# A minibinder on the surface of bacterial guanylate kinase

The surface that this binder covered on bacterial guanylate kinase had a helical stretch on one side, a group of strands on the other, and several loops around them. The binder was a 73-residue helical miniprotein, and each candidate was made from the running best and compared with it. Every structure and binding outcome here was computed, and none was measured.

Target sequence: MERSKGAILVLSGPSGSGKSSLCKTLFKEIKNAYFSVSTTTRTPREGEIEGKHYHFVSKEKFLEGIEENFFLEWAEVHGNYYGTSKESVESALAQGKLVVFDIDIQGHRNIKESYPELTTSVFITTPTQQELRERLVLRGTDDKETIDLRVMHAYTEMKHIKEFDFVIVNRDLKESEKLLLSIARAALSKRILYDVESLVARWKSKETPKTPNSQ

Starting binder sequence: ELRRRLRRALERLGVEDPDELVEGAAAYLEARDPDPSDDEIFDFLFRLFSDDEDPFDDPYAYGRFRARYEARR

## The target's helix and strands

The first candidate had phenylalanine in place of Leu21, tyrosine in place of Phe49, lysine in place of Arg64 and methionine in place of Arg73. Predicted affinity fell. The binder's Leu21 had rested on target Met152 and His153, Phe49 on His153, and Arg64 had paired with Glu73, while Arg73 had no steady partner. The mutant could not be placed reliably on the target, and no single mutation could be blamed.

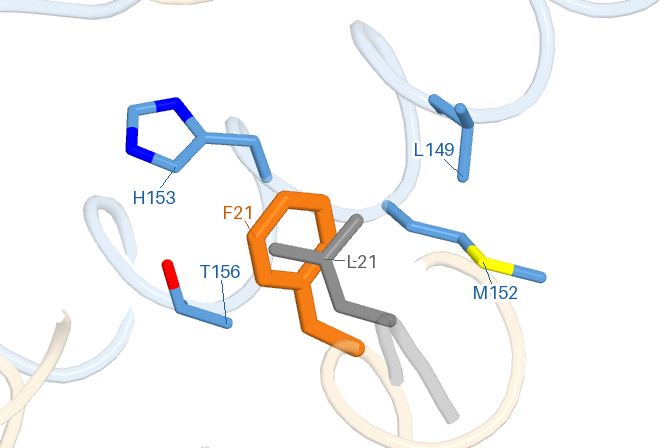
Phenylalanine in place of Leu21 near target Met152 and His153, with the old side chain gray, the new one orange and target residues blue. Throughout, dashed lines are the polar contacts of just the one model drawn; the description keeps to bonds found in a majority of the models.

Serine in place of Ala25, with lysine in place of Arg68, was predicted to be tolerated, with no real change. Binder position 25 still only grazed target Leu149. Lysine kept the salt bridge to target Asp104 but lost the packing on Gln106. The binder shifted, gaining a salt bridge to Arg109 and giving up contacts with Val77, Tyr82 and Thr84, perhaps an even trade. The starting design remained the running best.

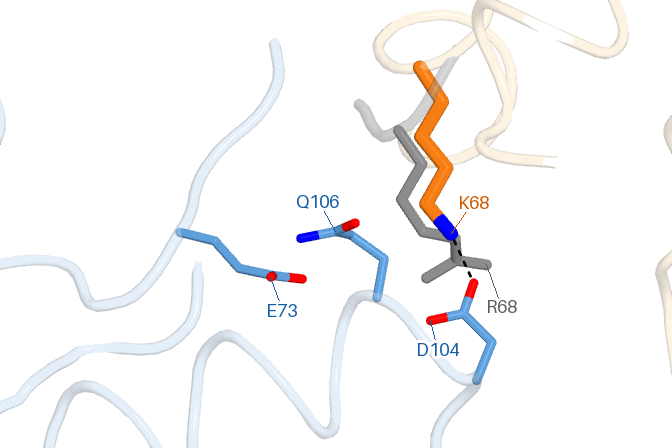
Lysine in place of Arg68, with target Glu73, Asp104 and Gln106.

With asparagine in place of both Glu16 and Glu20, predicted binding was weaker. The binder's Glu16 had lain against target His160, and Glu20 had brushed Met152. Two negative charges were gone, but without a dependable model of the complex the cause stayed unclear.

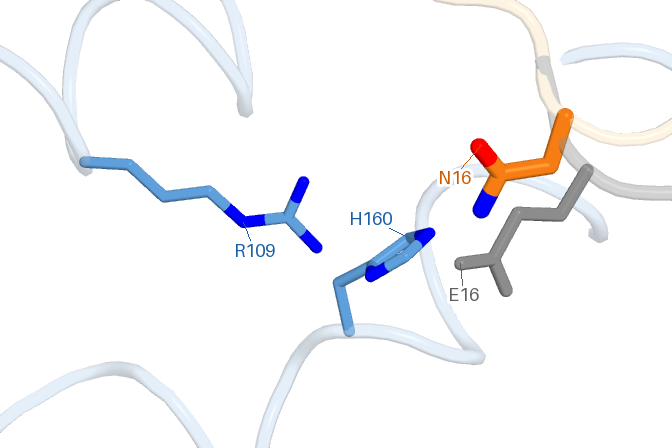
Asparagine in place of Glu16, with target Arg109 and His160.

Next came threonine in place of Ser50 and isoleucine in place of Tyr60. Predicted affinity rose, and this became the running best. Isoleucine gave up tyrosine's hydrogen bond to target Thr84, kept the packing on Ser38 and Tyr82, and added Gly83, suggesting that a compact hydrophobe suited these strands. Binder position 50 lost its backbone hydrogen bond to target Arg150, while neighboring Asp51 gained a salt bridge to that arginine, though it also neared the like-charged Asp142. Either mutation could have supplied the gain.

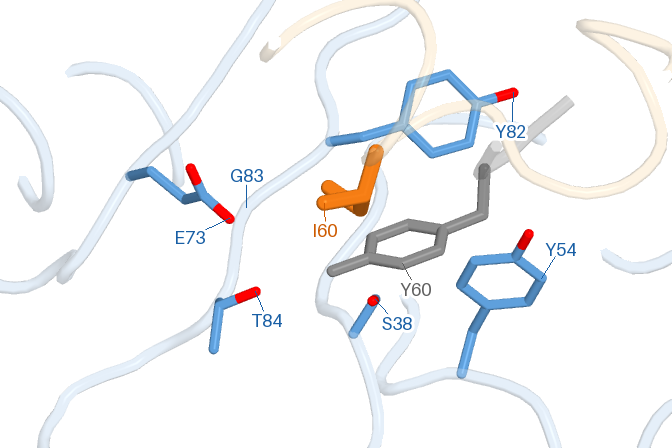
Isoleucine in place of Tyr60, with target Ser38, Tyr82, Gly83 and Thr84.

## Around Met152 and His153

Alanine in place of Leu21, on its own, was predicted to be severely damaging. Leucine had spanned target Met152 and His153, and with only a methyl group left, no trustworthy binding arrangement emerged. This hydrophobic contact probably anchored the binder's second helix.

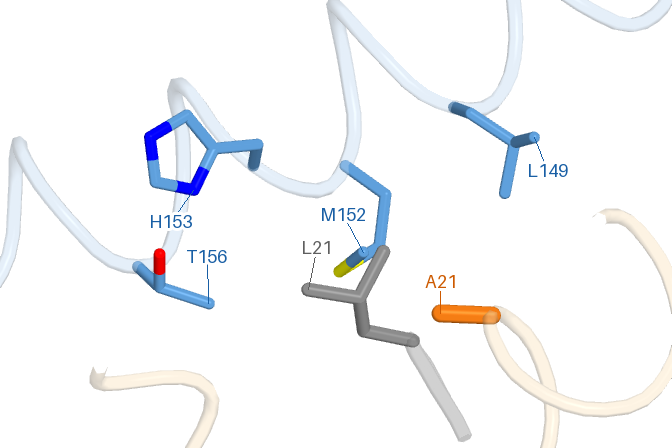
Alanine in place of Leu21, with target Leu149, Met152, His153 and Thr156.

A candidate with methionine in place of Phe49 was expected to be a stronger binder, and it was carried forward. Both side chains packed on target His153, and the binder's Phe65 now also reached Asp104. A flexible chain may have fitted the histidine better than a rigid ring.

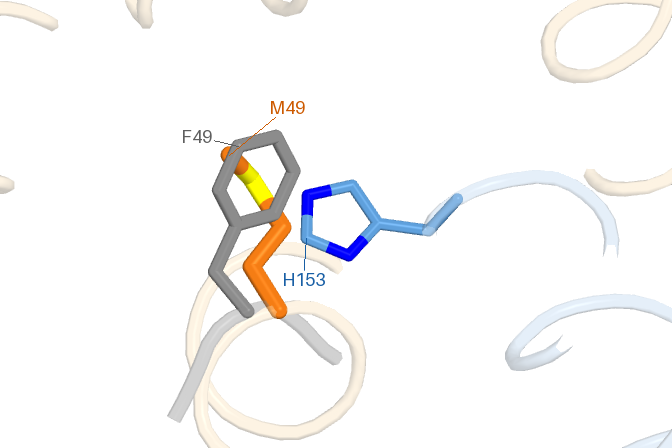
Methionine in place of Phe49, beside target His153.

For leucine in place of Glu16 together with alanine in place of Gly24, the predicted effect was negative. Leucine packed on target His160, which glutamate had by then only skimmed, and binder position 24 stayed in marginal contact with Leu149 and Met152. The contacts did not explain the decline.

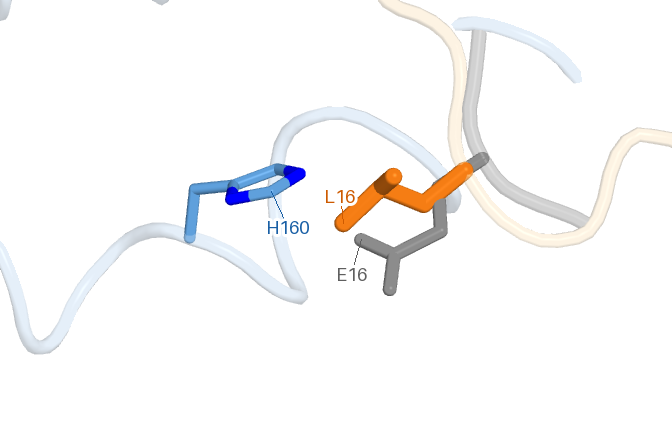
Leucine in place of Glu16, beside target His160.

## The loops and the edge of the strands

Isoleucine in place of Ala25 and glutamate in place of Phe56 were together predicted to be advantageous, and both entered the running best. Isoleucine packed on target Leu149, which alanine had hardly reached. In the binder's loop, glutamate exchanged phenylalanine's contact with target His78 for a salt bridge to Arg45. Each new side chain matched its partner's chemistry, so both may have helped, even though the binder's Phe65 left Asp104.

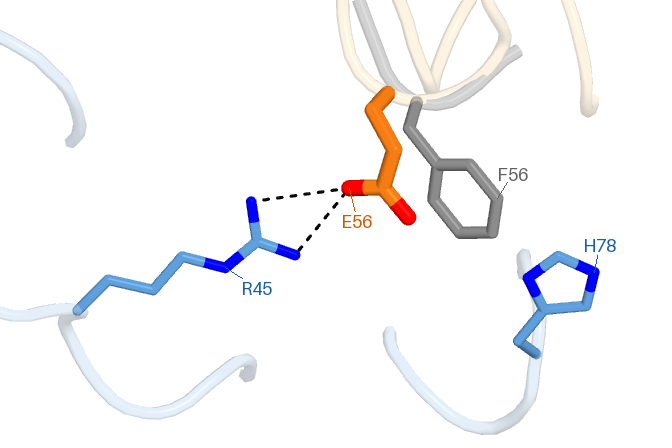
Glutamate in place of Phe56, with target Arg45 and His78.

The next candidate carried alanine in place of Glu30, glutamine in place of Glu53, tryptophan in place of Pro55 and arginine in place of Ala61. Predicted binding was stronger, and all four were kept. None of the old residues had held a steady contact, and positions 30 and 53 still did not. Tryptophan, however, spread its broad ring over target Val77, His78 and Tyr82, and arginine hydrogen-bonded to the backbone of Asp102. Those additions plausibly outweighed lost hydrogen bonds to target Ser15 and Gln106.

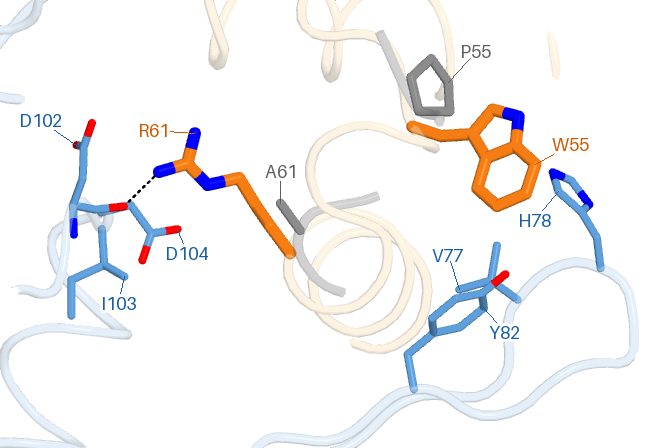
Tryptophan in place of Pro55 and arginine in place of Ala61, with target Val77, His78, Tyr82 and Asp102.

Given tyrosine in place of Ile25 and lysine in place of Arg68, the design was expected to be a weaker binder. Tyrosine still packed on target Leu149, but lysine lost the salt bridge to Asp104 and scarcely met Gln106. The binder's Leu21 also slipped off His153, despite new polar contacts elsewhere. Since lysine had been tolerated earlier, the bulky tyrosine was a suspect, although the surrounding design had changed too.

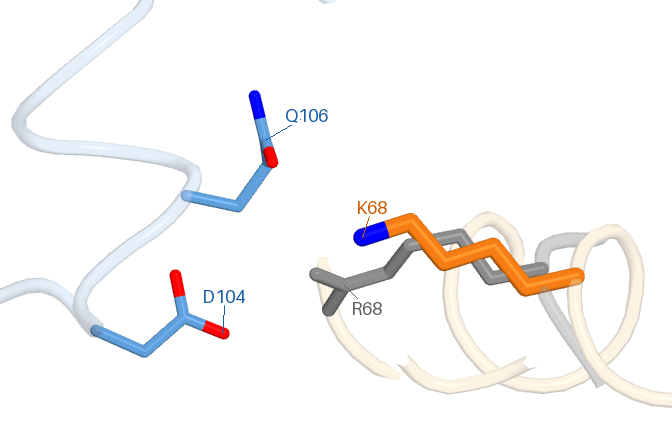
Lysine in place of Arg68, with target Asp104 and Gln106.

## Around Arg139 and Arg150

With arginine in place of Glu20 and phenylalanine in place of Asp51, predicted affinity fell sharply. Binder position 20 stayed at the fringe of target Met152. Phenylalanine packed on target Ser15, Gly16, Leu136, Arg139 and Arg150, but could not replace aspartate's salt bridges to the two arginines. Leaving those charges unpaired was the likelier cause.

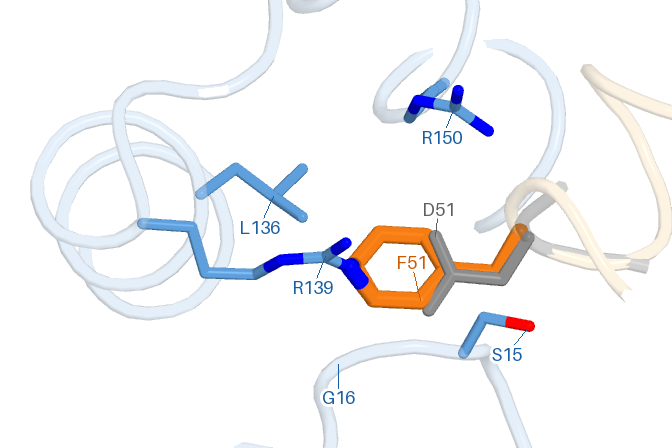
Phenylalanine in place of Asp51, with target Ser15, Leu136, Arg139 and Arg150.

The predicted effect of arginine in place of Ala27 and lysine in place of Asp52 was positive, giving a new running best. Neither new side chain held a steady target contact. Asp52 had paired with target Arg150 but also sat near Asp142, so its removal may have relieved repulsion. Meanwhile the binder's Asp51 regained its hydrogen bond to Ser15, and Arg61 packed against Asp104 and formed a salt bridge with it.

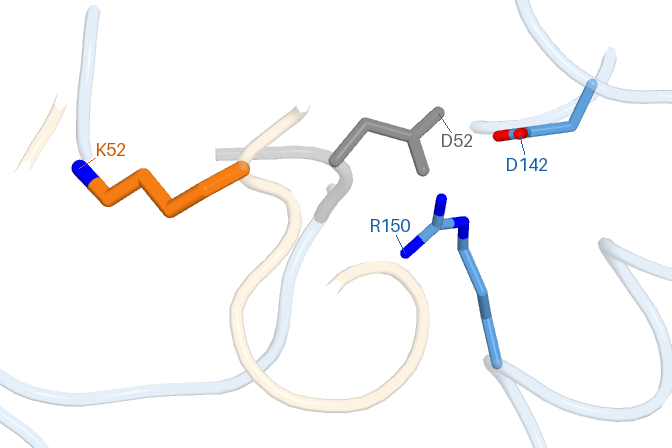
Lysine in place of Asp52, with target Asp142 and Arg150.

## Across the interface

Predicted binding was much weaker with valine in place of Leu21 and leucine in place of Glu56. The shorter valine reached target Met152 but not His153, and leucine could not keep the salt bridge to Arg45. New contacts from the binder's Glu20 to Tyr155 and Lys159 did not compensate. Both losses could have mattered, and the first echoed the alanine result.

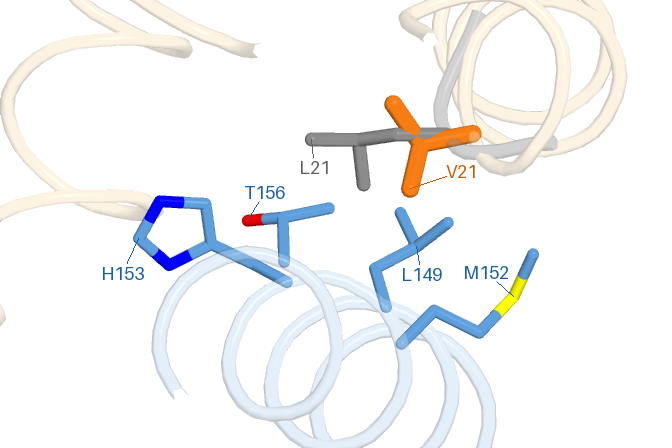
Valine in place of Leu21, with target Met152 and His153.

Another candidate combined aspartate in place of Glu16, leucine in place of Arg47, lysine in place of Met49 and phenylalanine in place of Ile60. It was predicted to be highly damaging. Position 16 remained peripheral, and position 47 kept its backbone hydrogen bond to target Arg150. Lysine stayed on His153 and added contact with Asp104 and a salt bridge to Glu157, while phenylalanine traded Glu73 for Ser38. The binder's Trp55 lost Tyr82 and Arg61 lost Asp104, so the new side chains may have unseated their neighbors.

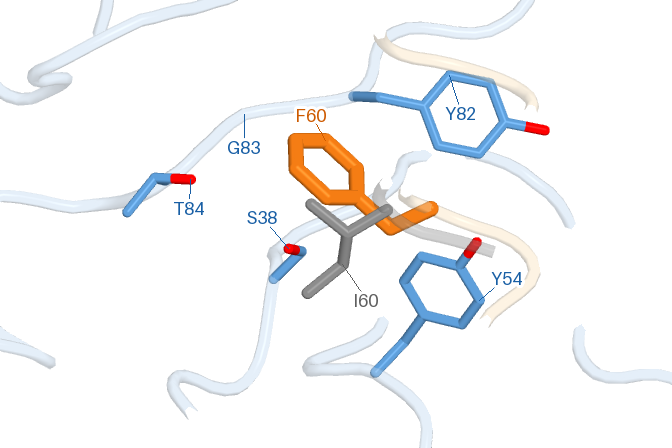
Phenylalanine in place of Ile60, with the old binder laid onto the new pose, near target Ser38, Tyr82 and Gly83.

Serine in place of Arg8 and threonine in place of Asp54 left predicted affinity essentially unchanged. Neither binder position engaged the target steadily before or after, and the mutations were not kept.

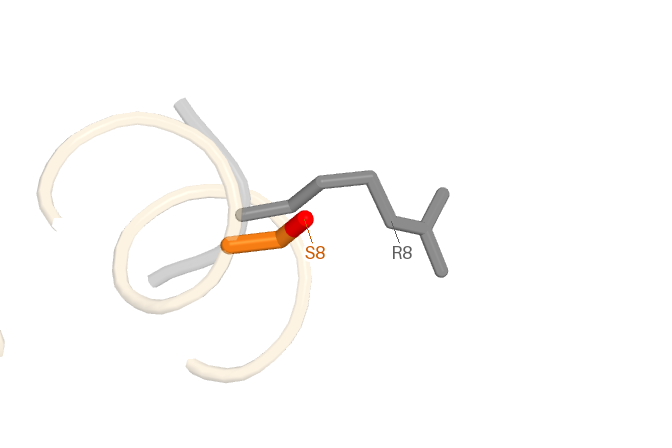
Serine in place of Arg8, with no target residue close enough to be drawn.

A candidate with asparagine in place of both Glu16 and Asp51, tyrosine in place of Pro59 and valine in place of Ile60 was expected to be a far weaker binder. Position 16 again made little contact. Asn51 hydrogen-bonded to target Arg139 and Arg150 but lacked the charge for salt bridges. Tyrosine stayed on Tyr82 and added a hydrogen bond to Arg45, whereas valine lost Glu73 and Gly83. The binder's Trp55 and Arg61 again lost Tyr82 and Asp104. The missing charge was a plausible cause, though not an isolated one.

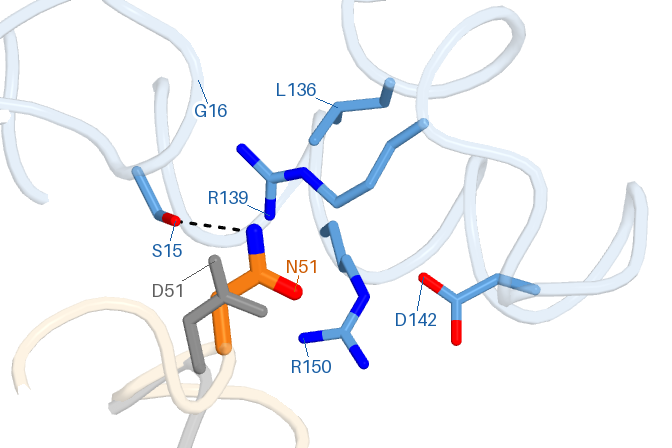
Asparagine in place of Asp51, with target Ser15, Arg139 and Arg150.

## The whole interface

The overall best was the candidate that introduced Arg27 and Lys52, retaining the earlier Ile25, Ala30, Met49, Thr50, Gln53, Trp55, Glu56, Ile60 and Arg61. Its predicted binding was far stronger than the starting design's, and its interface was modelled with confidence.

Final binder sequence: ELRRRLRRALERLGVEDPDELVEGIARYLAARDPDPSDDEIFDFLFRLMTDKQDWEDDPIRYGRFRARYEARR

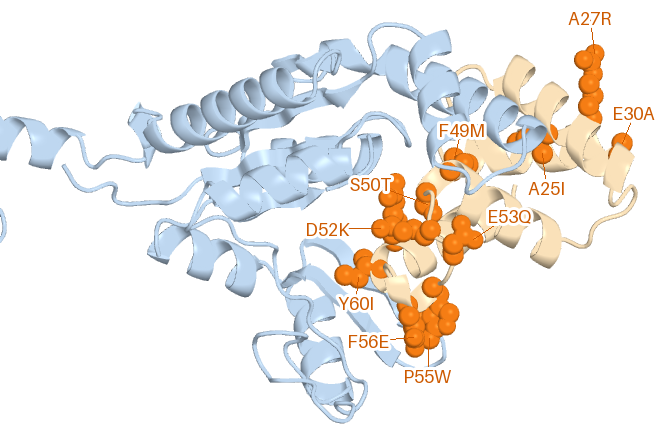
The whole final complex, with the target pale blue, the binder pale orange and side chains that differ from the start shown as orange spheres.

Along the target's helix, the predictions favored hydrophobic cover: binder Leu21 on Met152 and His153, Met49 on His153, and Ile25 on Leu149 alongside the unvaried Tyr28, Phe44 and Leu48. Only positions 21 and 49 were tested singly, so the other preferences were less certain. Over the strands, the predictions favored a broad aromatic at binder position 55 and a medium, branched hydrophobe at 60, both against target Tyr82.

Elsewhere they favored matched charges: binder Asp51 with target Arg139 and Arg150, Glu56 with Arg45, and Arg61 with Asp104. They argued against shortening Leu21, neutralizing Asp51 or keeping an acid at position 52 near target Asp142, and against adding contacts at the expense of these pairings.